The target was a heavy metal transporter from Actinomycetes, possibly a single domain of that protein.

Target sequence: MHTSEFVVQRMSCGGCETSVREAVSQLPGVTDVQVSAQSGRLVVTGQQPVDDAAVLAAVDAAGYRASSV

Starting antibody Fv, with the heavy and light chains each numbered sequentially: VH: QVQLQESGPGLVKPSETLSLTCTVSGGSISGQLWSWIRQPPGKGLEWIGYIIVGVTPNYNPSLRSRVTISVDTSKNQFSLKLSSVTAADTAVYYCARVDVSDTTNSSPFDIWGQGTMVTVSS VL: DIQMTQSPSSLSASVGDRVTITCQASQDIDDDLNWYQQKPGKAPKLLIYDADTLETGVPSRFSGSGSGTDFTFTISSLQPEDIATYYCQQSYGGSRTFGLGTKVDIK

Modelled complex:
Amino acid sequence: MHTSEFVVQRMSCGGCETSVREAVSQLPGVTDVQVSAQSGRLVVTGQQPVDDAAVLAAVDAAGYRASSV
Amino acid sequence: QVQLQESGPGLVKPSETLSLTCTVSGGSISGQLWSWIRQPPGKGLEWIGYIIVGVTPNYNPSLRSRVTISVDTSKNQFSLKLSSVTAADTAVYYCARVDVSDTTNSSPFDIWGQGTMVTVSS
Amino acid sequence: DIQMTQSPSSLSASVGDRVTITCQASQDIDDDLNWYQQKPGKAPKLLIYDADTLETGVPSRFSGSGSGTDFTFTISSLQPEDIATYYCQQSYGGSRTFGLGTKVDIK
């Protein structure tokens, strides 16, 4: 079980959380996604280390920007 | 070095479906954000949509009802289908990679294919 | 929907001239702005990202500035190989919008 943490910029609403969660949850190997619009925190869990680049790409596709912690 | 090559028919009849493929070489298609962009002759650029392997694509709202973007990981390719085409869909079509690294905030199109001309004509 | 107003639509200048192109966004887009060069018959090429950061391998005569709504692209000394159309493109939010382009010619 592996977790990776990210900061998502400009995420200010519940719809934003849903969009980010849905995009990241679809990535291969992801088993859990925790996201908070209040803190901008995104935590991604998988059985193998998740490709950080894939997470950044999924967040961008949802309309936001992320960076690794 | 990643390279992109568009392919597909250069002539499409009105009301039919435009279908293009982008072949990715020099890198994996997985874990990257890919896009289609088009440019009508003598005009500006229009973004069509994005895809990442395993994730529902994101489309330009003006085209969303007619656009499908898909990925074939076994061939290292992603594709564009645009249904119900008209003469207004005549353009050069580009595939591109979006740079989503930690070091950029503006997520530019950093790698482009050479483009392929598609003409919609009877 | 974010509109990008690019000026001028075309210009002619002499070799060695300073060339300035502007883009105005319809809302605050922070520094989420990119500049591309497109030579006739070629795909666009990224020159500048984050409004002011040169892409690797891009000559230093190219520069960008601005944030918020007003952005400027400058060629400090125009060269013959700079004949092209230049586009700004915003990347704020879930979509991408390009300016209409500025065609740069040598007179």

All structures and outcomes described here were computed, and no affinity was measured.

Round 1 tested light Arg96→Tyr in CDR-L3 of the starting design, which served as the first template, the running best against which a mutation was judged. The arginine formed a salt bridge with target Asp60 and lay near the like charge of target Arg65. The result was a large predicted loss. The mutant could not be placed on the target with confidence, so its contacts were unknown. Tyrosine carries no positive charge, and losing the salt bridge probably cost much more than any relief from repulsion was worth.

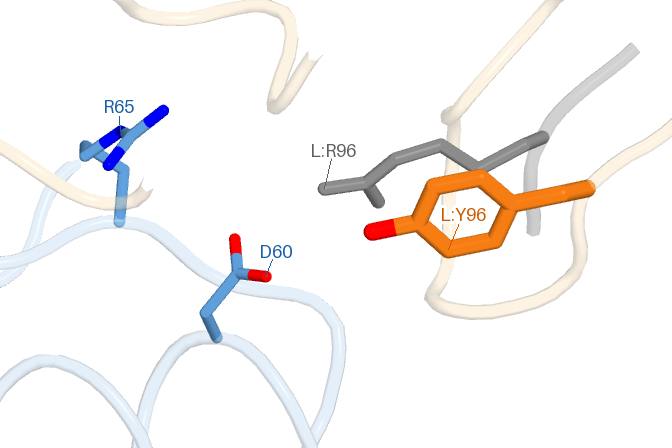
Light Arg96→Tyr beside target Asp60 and Arg65, with the old side chain in gray, the new one in orange and target residues in blue. Dashes in these pictures mark polar contacts in a single prediction; some don't hold up in repeat predictions, and the text doesn't count them.

Round 2 introduced heavy Leu33→His in CDR-H1, where leucine rested against the helical target residue Asp60. Predicted binding was far weaker, and again no reliable pose emerged. A flat, polar ring may have been a poor fit for a space that suited leucine's aliphatic branch.

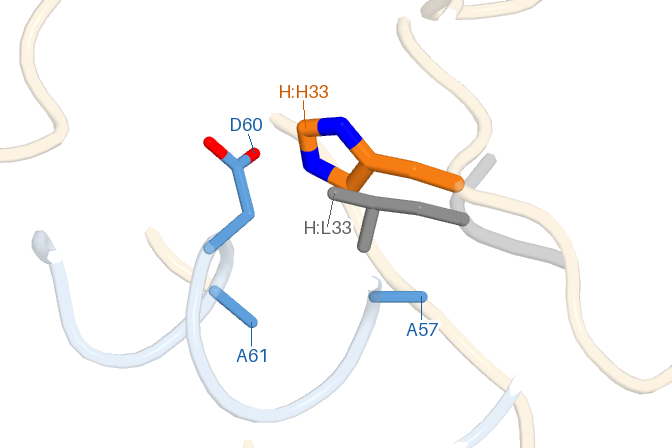
Heavy Leu33→His with target Ala57, Asp60 and Ala61.

In round 3, heavy Tyr50→Leu replaced a CDR-H2 residue that packed against target Ala61. This gave a predicted gain, and the mutant became the template. Leucine kept the Ala61 contact, while light Asp32 acquired a salt bridge with target Arg65. Alanine offers only a small nonpolar surface, and a more compact hydrophobic partner may have let the two proteins settle together more comfortably.

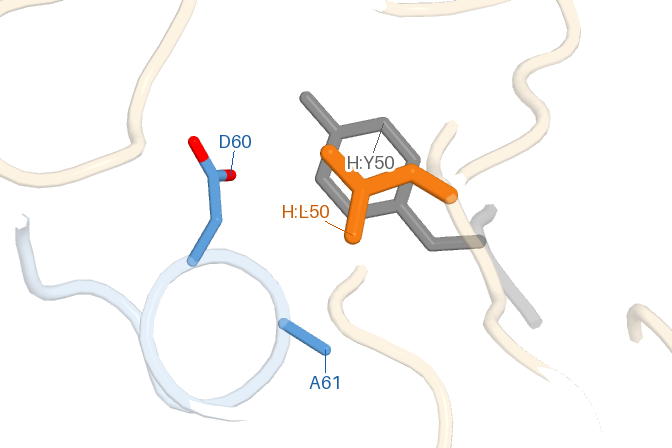
Heavy Tyr50→Leu with target Asp60 and Ala61.

Round 4 made the mutation heavy Ile52→Leu, also in CDR-H2. The isoleucine lay on Ala54 and Ala57 of the target helix. Predicted binding was essentially unchanged, and the template stayed. Leucine shifted its packing to target Ala57 and Ala58. Light Gly94 gained a backbone hydrogen bond with target Gly63, whereas heavy Val55 lost touch with target Leu27. The alanine-rich surface seemed to accept either isomer.

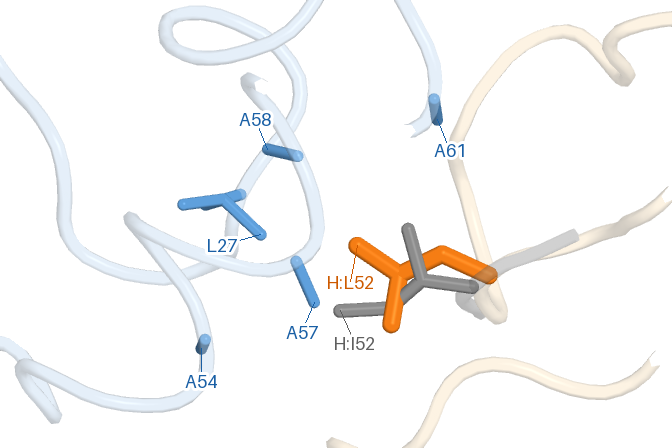
Heavy Ile52→Leu among target Leu27, Ala54, Ala57, Ala58 and Ala61.

Round 5 combined heavy Ile52→Leu with light Asp32→Gly and light Tyr92→His. In the template, heavy Ile52 touched target Ala54 and Ala57, light Asp32 in CDR-L1 paired with target Arg10 and Arg65, and light Tyr92 in CDR-L3 leaned on Arg10. The prediction came out about even, so none was retained. Heavy Leu52 again met Ala57 and Ala58, light Gly32 had no lasting contact, and light His92 both packed against and hydrogen-bonded to Arg10. Heavy Ser107 lost its hydrogen bond to Arg65. Either the light Asp32 salt bridges mattered little or other changes offset their removal.

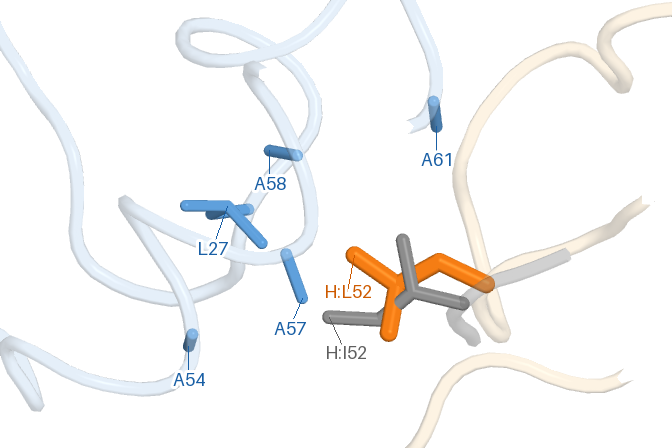
Heavy Ile52→Leu, one mutation of the combination, with target Leu27, Ala54, Ala57, Ala58 and Ala61.

Round 6 examined heavy Gly31→Ser in CDR-H1, where glycine only grazed target Ala53 and Ala54. Predicted binding was stronger, and the serine was carried forward. It hydrogen-bonded to Asp51 in a target loop and packed against Ala54. A short hydroxyl side chain apparently reached a carboxylate that glycine had left unused, while adding little bulk.

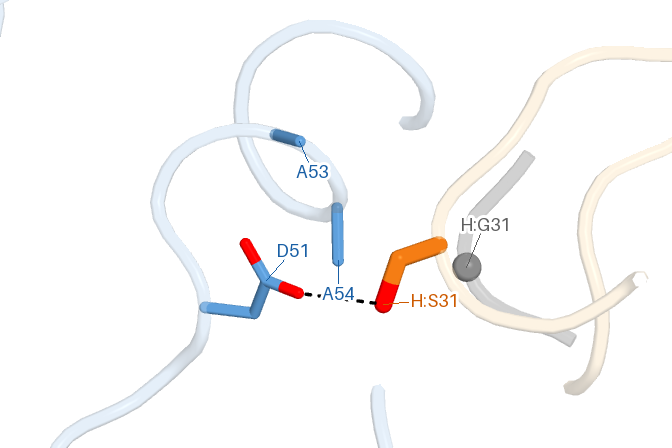
Heavy Gly31→Ser with target Asp51, Ala53 and Ala54.

Round 7 moved to CDR-H3 with heavy Asp99→Tyr. The aspartate had no persistent contact with the target. A predicted gain followed, and the mutation joined the template. Tyrosine made no steady contact either, and heavy Val100 lost its packing on target Ala57, so the contacts did not explain the result. An indirect effect on loop shape or charge was possible.

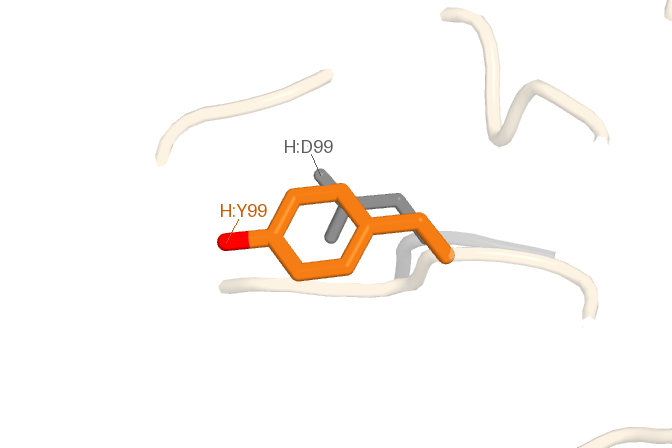
Heavy Asp99→Tyr, with no target residue near enough to be drawn.

In round 8, light Ser95→Thr altered a CDR-L3 residue that likewise did not regularly touch the target. There was no appreciable predicted change, and the template was kept. Threonine also stayed clear of the target, which presumably left its extra methyl group with little to affect.

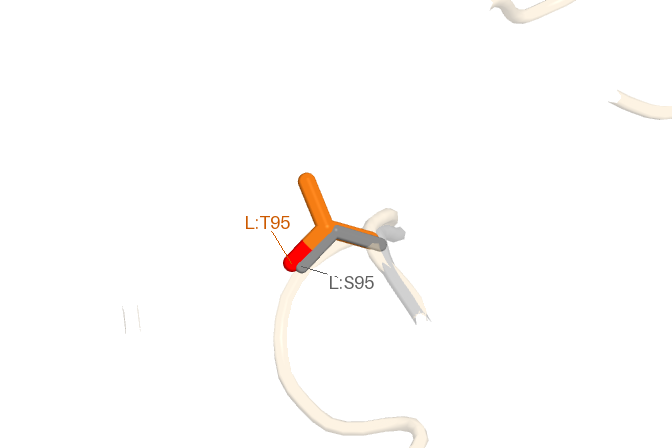
Light Ser95→Thr, with no target residue close enough to appear.

Round 9 tested light Asp32→Ser. In the current template, this aspartate formed a salt bridge with target Arg10. Predicted binding held level, and the mutation was set aside. Serine made no consistent contact, so together with the earlier glycine it suggested that the salt bridge was dispensable. Charge pairs exposed to water often contribute little, and light Asp30 offered Arg10 another acidic partner.

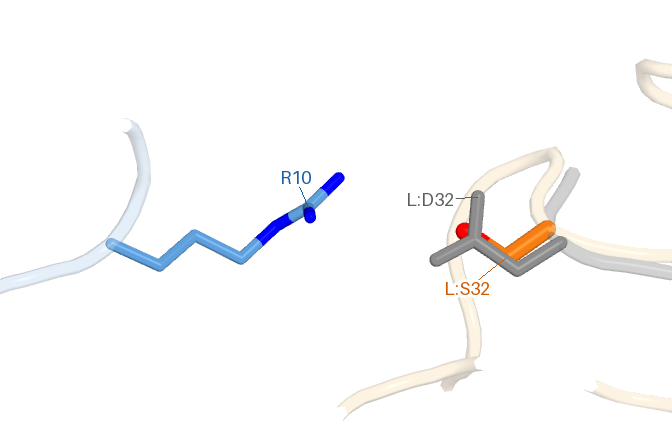
Light Asp32→Ser near target Arg10.

Round 10 introduced heavy Leu33→Val, shortening the side chain that lay against target Asp60. The outcome was a predicted loss, and leucine remained. Valine packed on target Ala57 instead. Heavy Ile52 slid from target Ala54 to Ala58, and heavy Val55 lost target Leu27. Since both histidine and valine fared worse, the position seemed to need leucine's reach and shape as well as its nonpolar character.

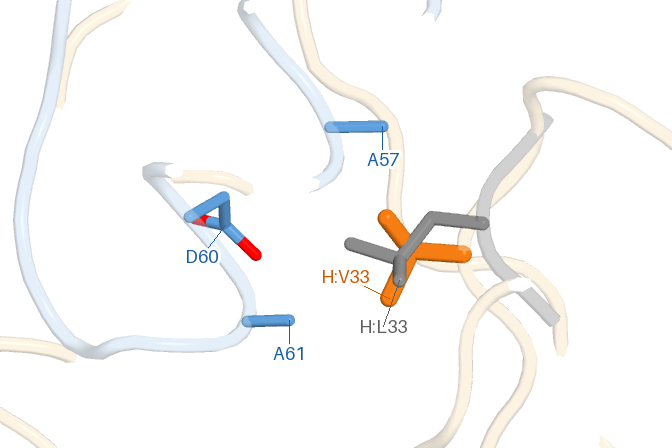
Heavy Leu33→Val with target Ala57, Asp60 and Ala61.

Round 11 made the mutation heavy Leu50→Arg at the residue covering target Ala61. Predicted binding was weaker, leaving the template as it was. Arginine still packed on Ala61 and hydrogen-bonded to its backbone, but heavy Asn58 lost its own bond to that backbone. The new bond thus appeared merely to replace an existing one, at the price of putting a charge beside a nonpolar surface. Leucine had outperformed both of the larger, more polar residues tried here.

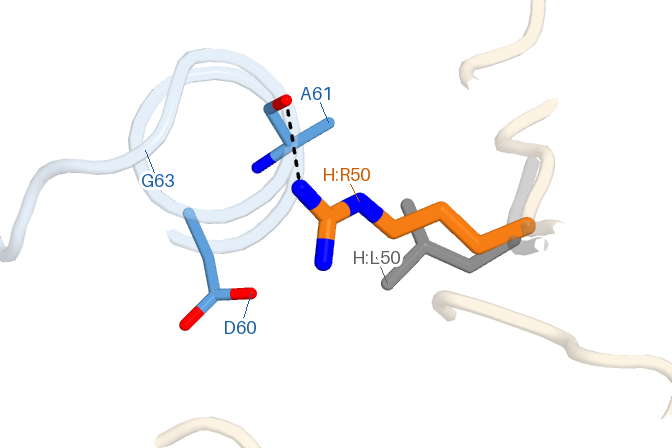
Heavy Leu50→Arg with target Asp60, Ala61 and Gly63.

Round 12 took light Tyr92→His on its own, changing the ring that rested on target Arg10. The mutation was neutral in the prediction and was not adopted. Histidine preserved the packing, though without the hydrogen bond seen in round 5. Either flat ring seemed an adequate partner for the arginine.

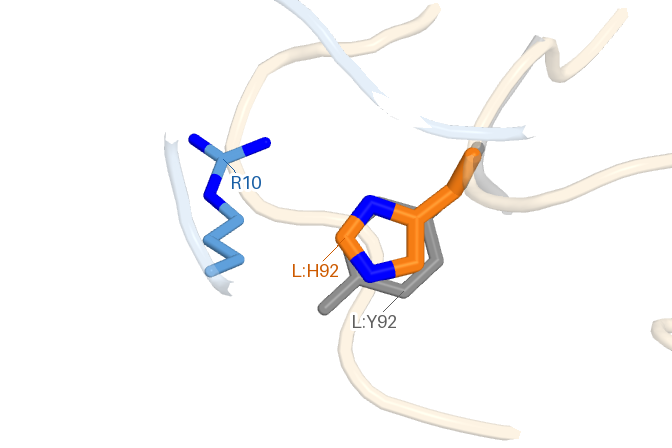
Light Tyr92→His against target Arg10.

In round 13, heavy Ser107→Thr modified a CDR-H3 residue that hydrogen-bonded to target Asp60. This produced a predicted loss, so serine stayed. Threonine retained the bond and added packing against target Arg65. The added contact brought no net benefit, perhaps because the methyl group crowded the polar site around Asp60 and Arg65.

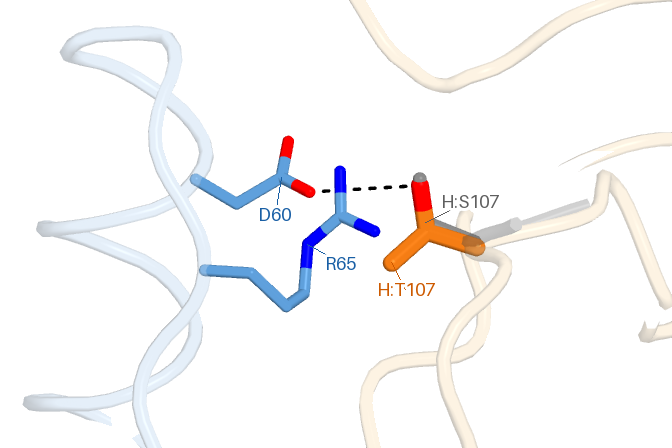
Heavy Ser107→Thr with target Asp60 and Arg65.

Round 14 brought together heavy Thr104→Glu, light Gly94→His and light Arg96→Lys. Heavy Thr104 in CDR-H3 had brushed target Arg65, light Gly94 had only skimmed target Gly63, and light Arg96 had held its salt bridge with target Asp60. The predicted loss was large, and all were discarded. Heavy Glu104 packed against and hydrogen-bonded to target Gln9, while light His94 made only glancing contact with target Ala62 and Gly63. Light Lys96 scarcely reached Asp60. The blame could not be assigned to one mutation, but the missing salt bridge was a plausible cause in view of round 1. Lysine keeps the charge yet lacks arginine's length and broad hydrogen-bonding head.

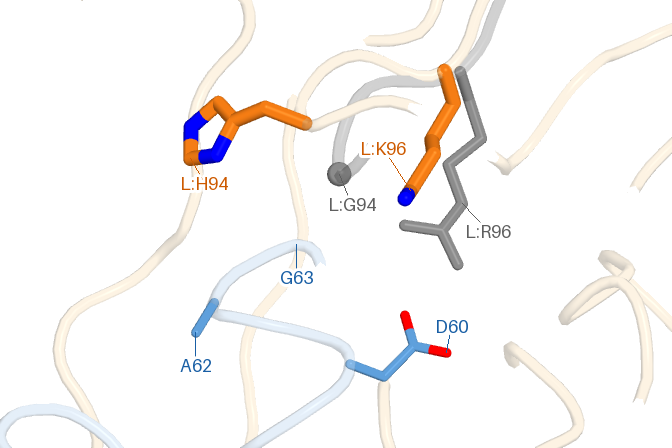
Light Gly94→His and light Arg96→Lys with target Asp60, Ala62 and Gly63.

Round 15 combined heavy Val53→Trp, heavy Asn105→Thr and light Ser95→Thr. Heavy Val53 in CDR-H2 had made marginal contact with target Leu27 and Pro28, heavy Asn105 in CDR-H3 had bonded through its backbone to target Arg65, and light Ser95 had no steady partner. Predicted binding was stronger, and all three entered the template. Heavy Trp53 packed on Pro28, and heavy Thr105 kept the backbone bond while also packing on Arg65. Light Thr95 remained out of contact. Elsewhere, heavy Ser31 added packing against target Asp51, and light Gly93 gained a backbone hydrogen bond to Arg65. Aromatic rings commonly pack well on proline, and the light mutation had been neutral alone, so the heavy mutations were the likelier source of the gain. Neither was tested separately.

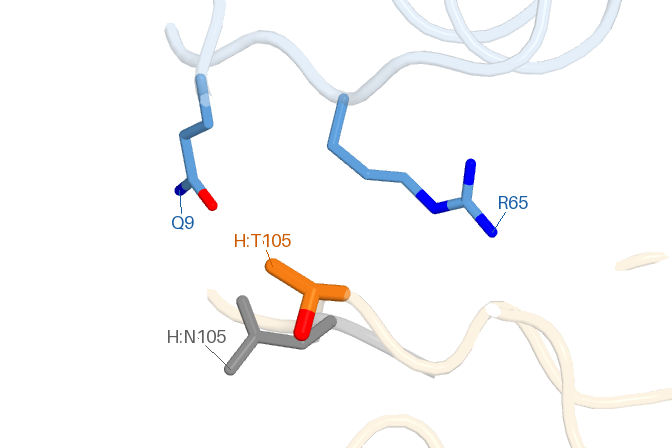
Heavy Asn105→Thr with target Gln9 and Arg65.

Round 16 tried heavy Ser107→Thr on the new template, where the serine hydrogen-bonded to both target Asp60 and Arg65. Predicted binding was much weaker, and serine was kept. Threonine bonded to and packed against Arg65 but let go of Asp60. Heavy Leu33 gained contact with target Ala57, but heavy Ser31 lost target Ala54, heavy Val55 lost target Gln26, and heavy Asn58 lost its bond to the target Ala61 backbone. As in round 13, the site seemed short of room for a methyl group, and here the disturbance spread across the interface.

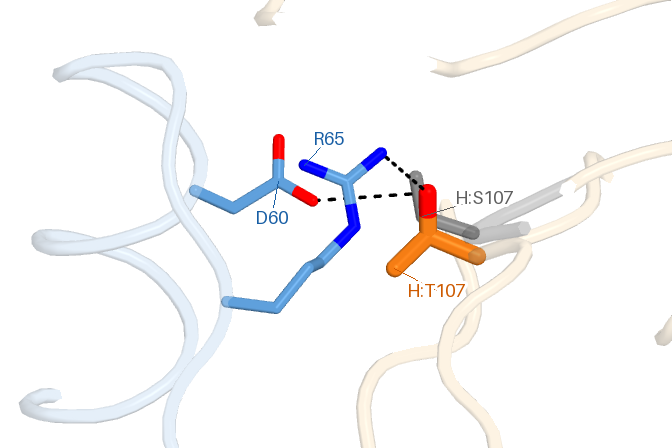
Heavy Ser107→Thr in the updated template, with target Asp60 and Arg65.

The best design overall was the template from round 15. It carried heavy Gly31→Ser, Tyr50→Leu, Val53→Trp, Asp99→Tyr and Asn105→Thr, together with light Ser95→Thr. Its interface was modelled with confidence, and it showed a large predicted gain over the starting design.

Final sequence: VH: QVQLQESGPGLVKPSETLSLTCTVSGGSISSQLWSWIRQPPGKGLEWIGLIIWGVTPNYNPSLRSRVTISVDTSKNQFSLKLSSVTAADTAVYYCARVYVSDTTTSSPFDIWGQGTMVTVSS VL: DIQMTQSPSSLSASVGDRVTITCQASQDIDDDLNWYQQKPGKAPKLLIYDADTLETGVPSRFSGSGSGTDFTFTISSLQPEDIATYYCQQSYGGTRTFGLGTKVDIK

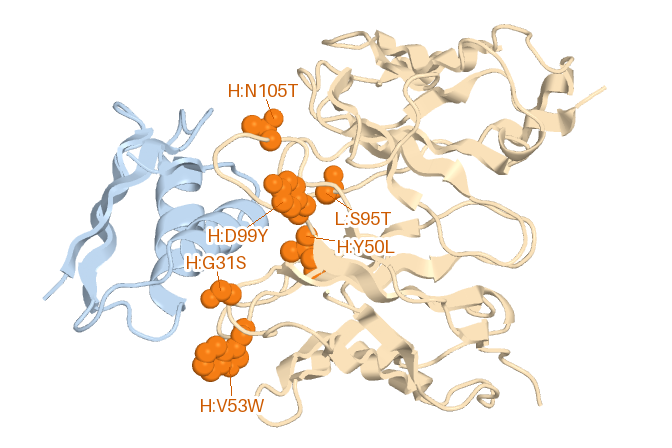
The whole final complex, with the target in pale blue, the binder in pale orange and side chains that differ from the start as orange spheres.

The predictions favored a binder organized around target Asp60 and Arg65. Asp60 was best served by arginine at light 96 for a salt bridge, leucine at heavy 33 for packing and a small serine at heavy 107 for hydrogen bonding. Arg65 was held by that serine and by the backbones of heavy Thr105, light Ser91 and light Gly93. The alanines of the target helix suited medium-sized aliphatic residues, with leucine at heavy 50 and isoleucine or leucine at heavy 52. Toward the edge, the predictions favored serine at heavy 31 facing target Asp51 and, on less direct evidence, tryptophan at heavy 53 against target Pro28. Tyrosine at heavy 99 was preferred to aspartate without an evident contact. Near target Arg10 there was more freedom, since light 32 did not need its charge and light 92 accepted either ring.

The changes to avoid, according to the predictions, were those that broke the light Arg96 salt bridge, reshaped heavy Leu33, put a large polar or charged residue at heavy 50, or added bulk at heavy 107.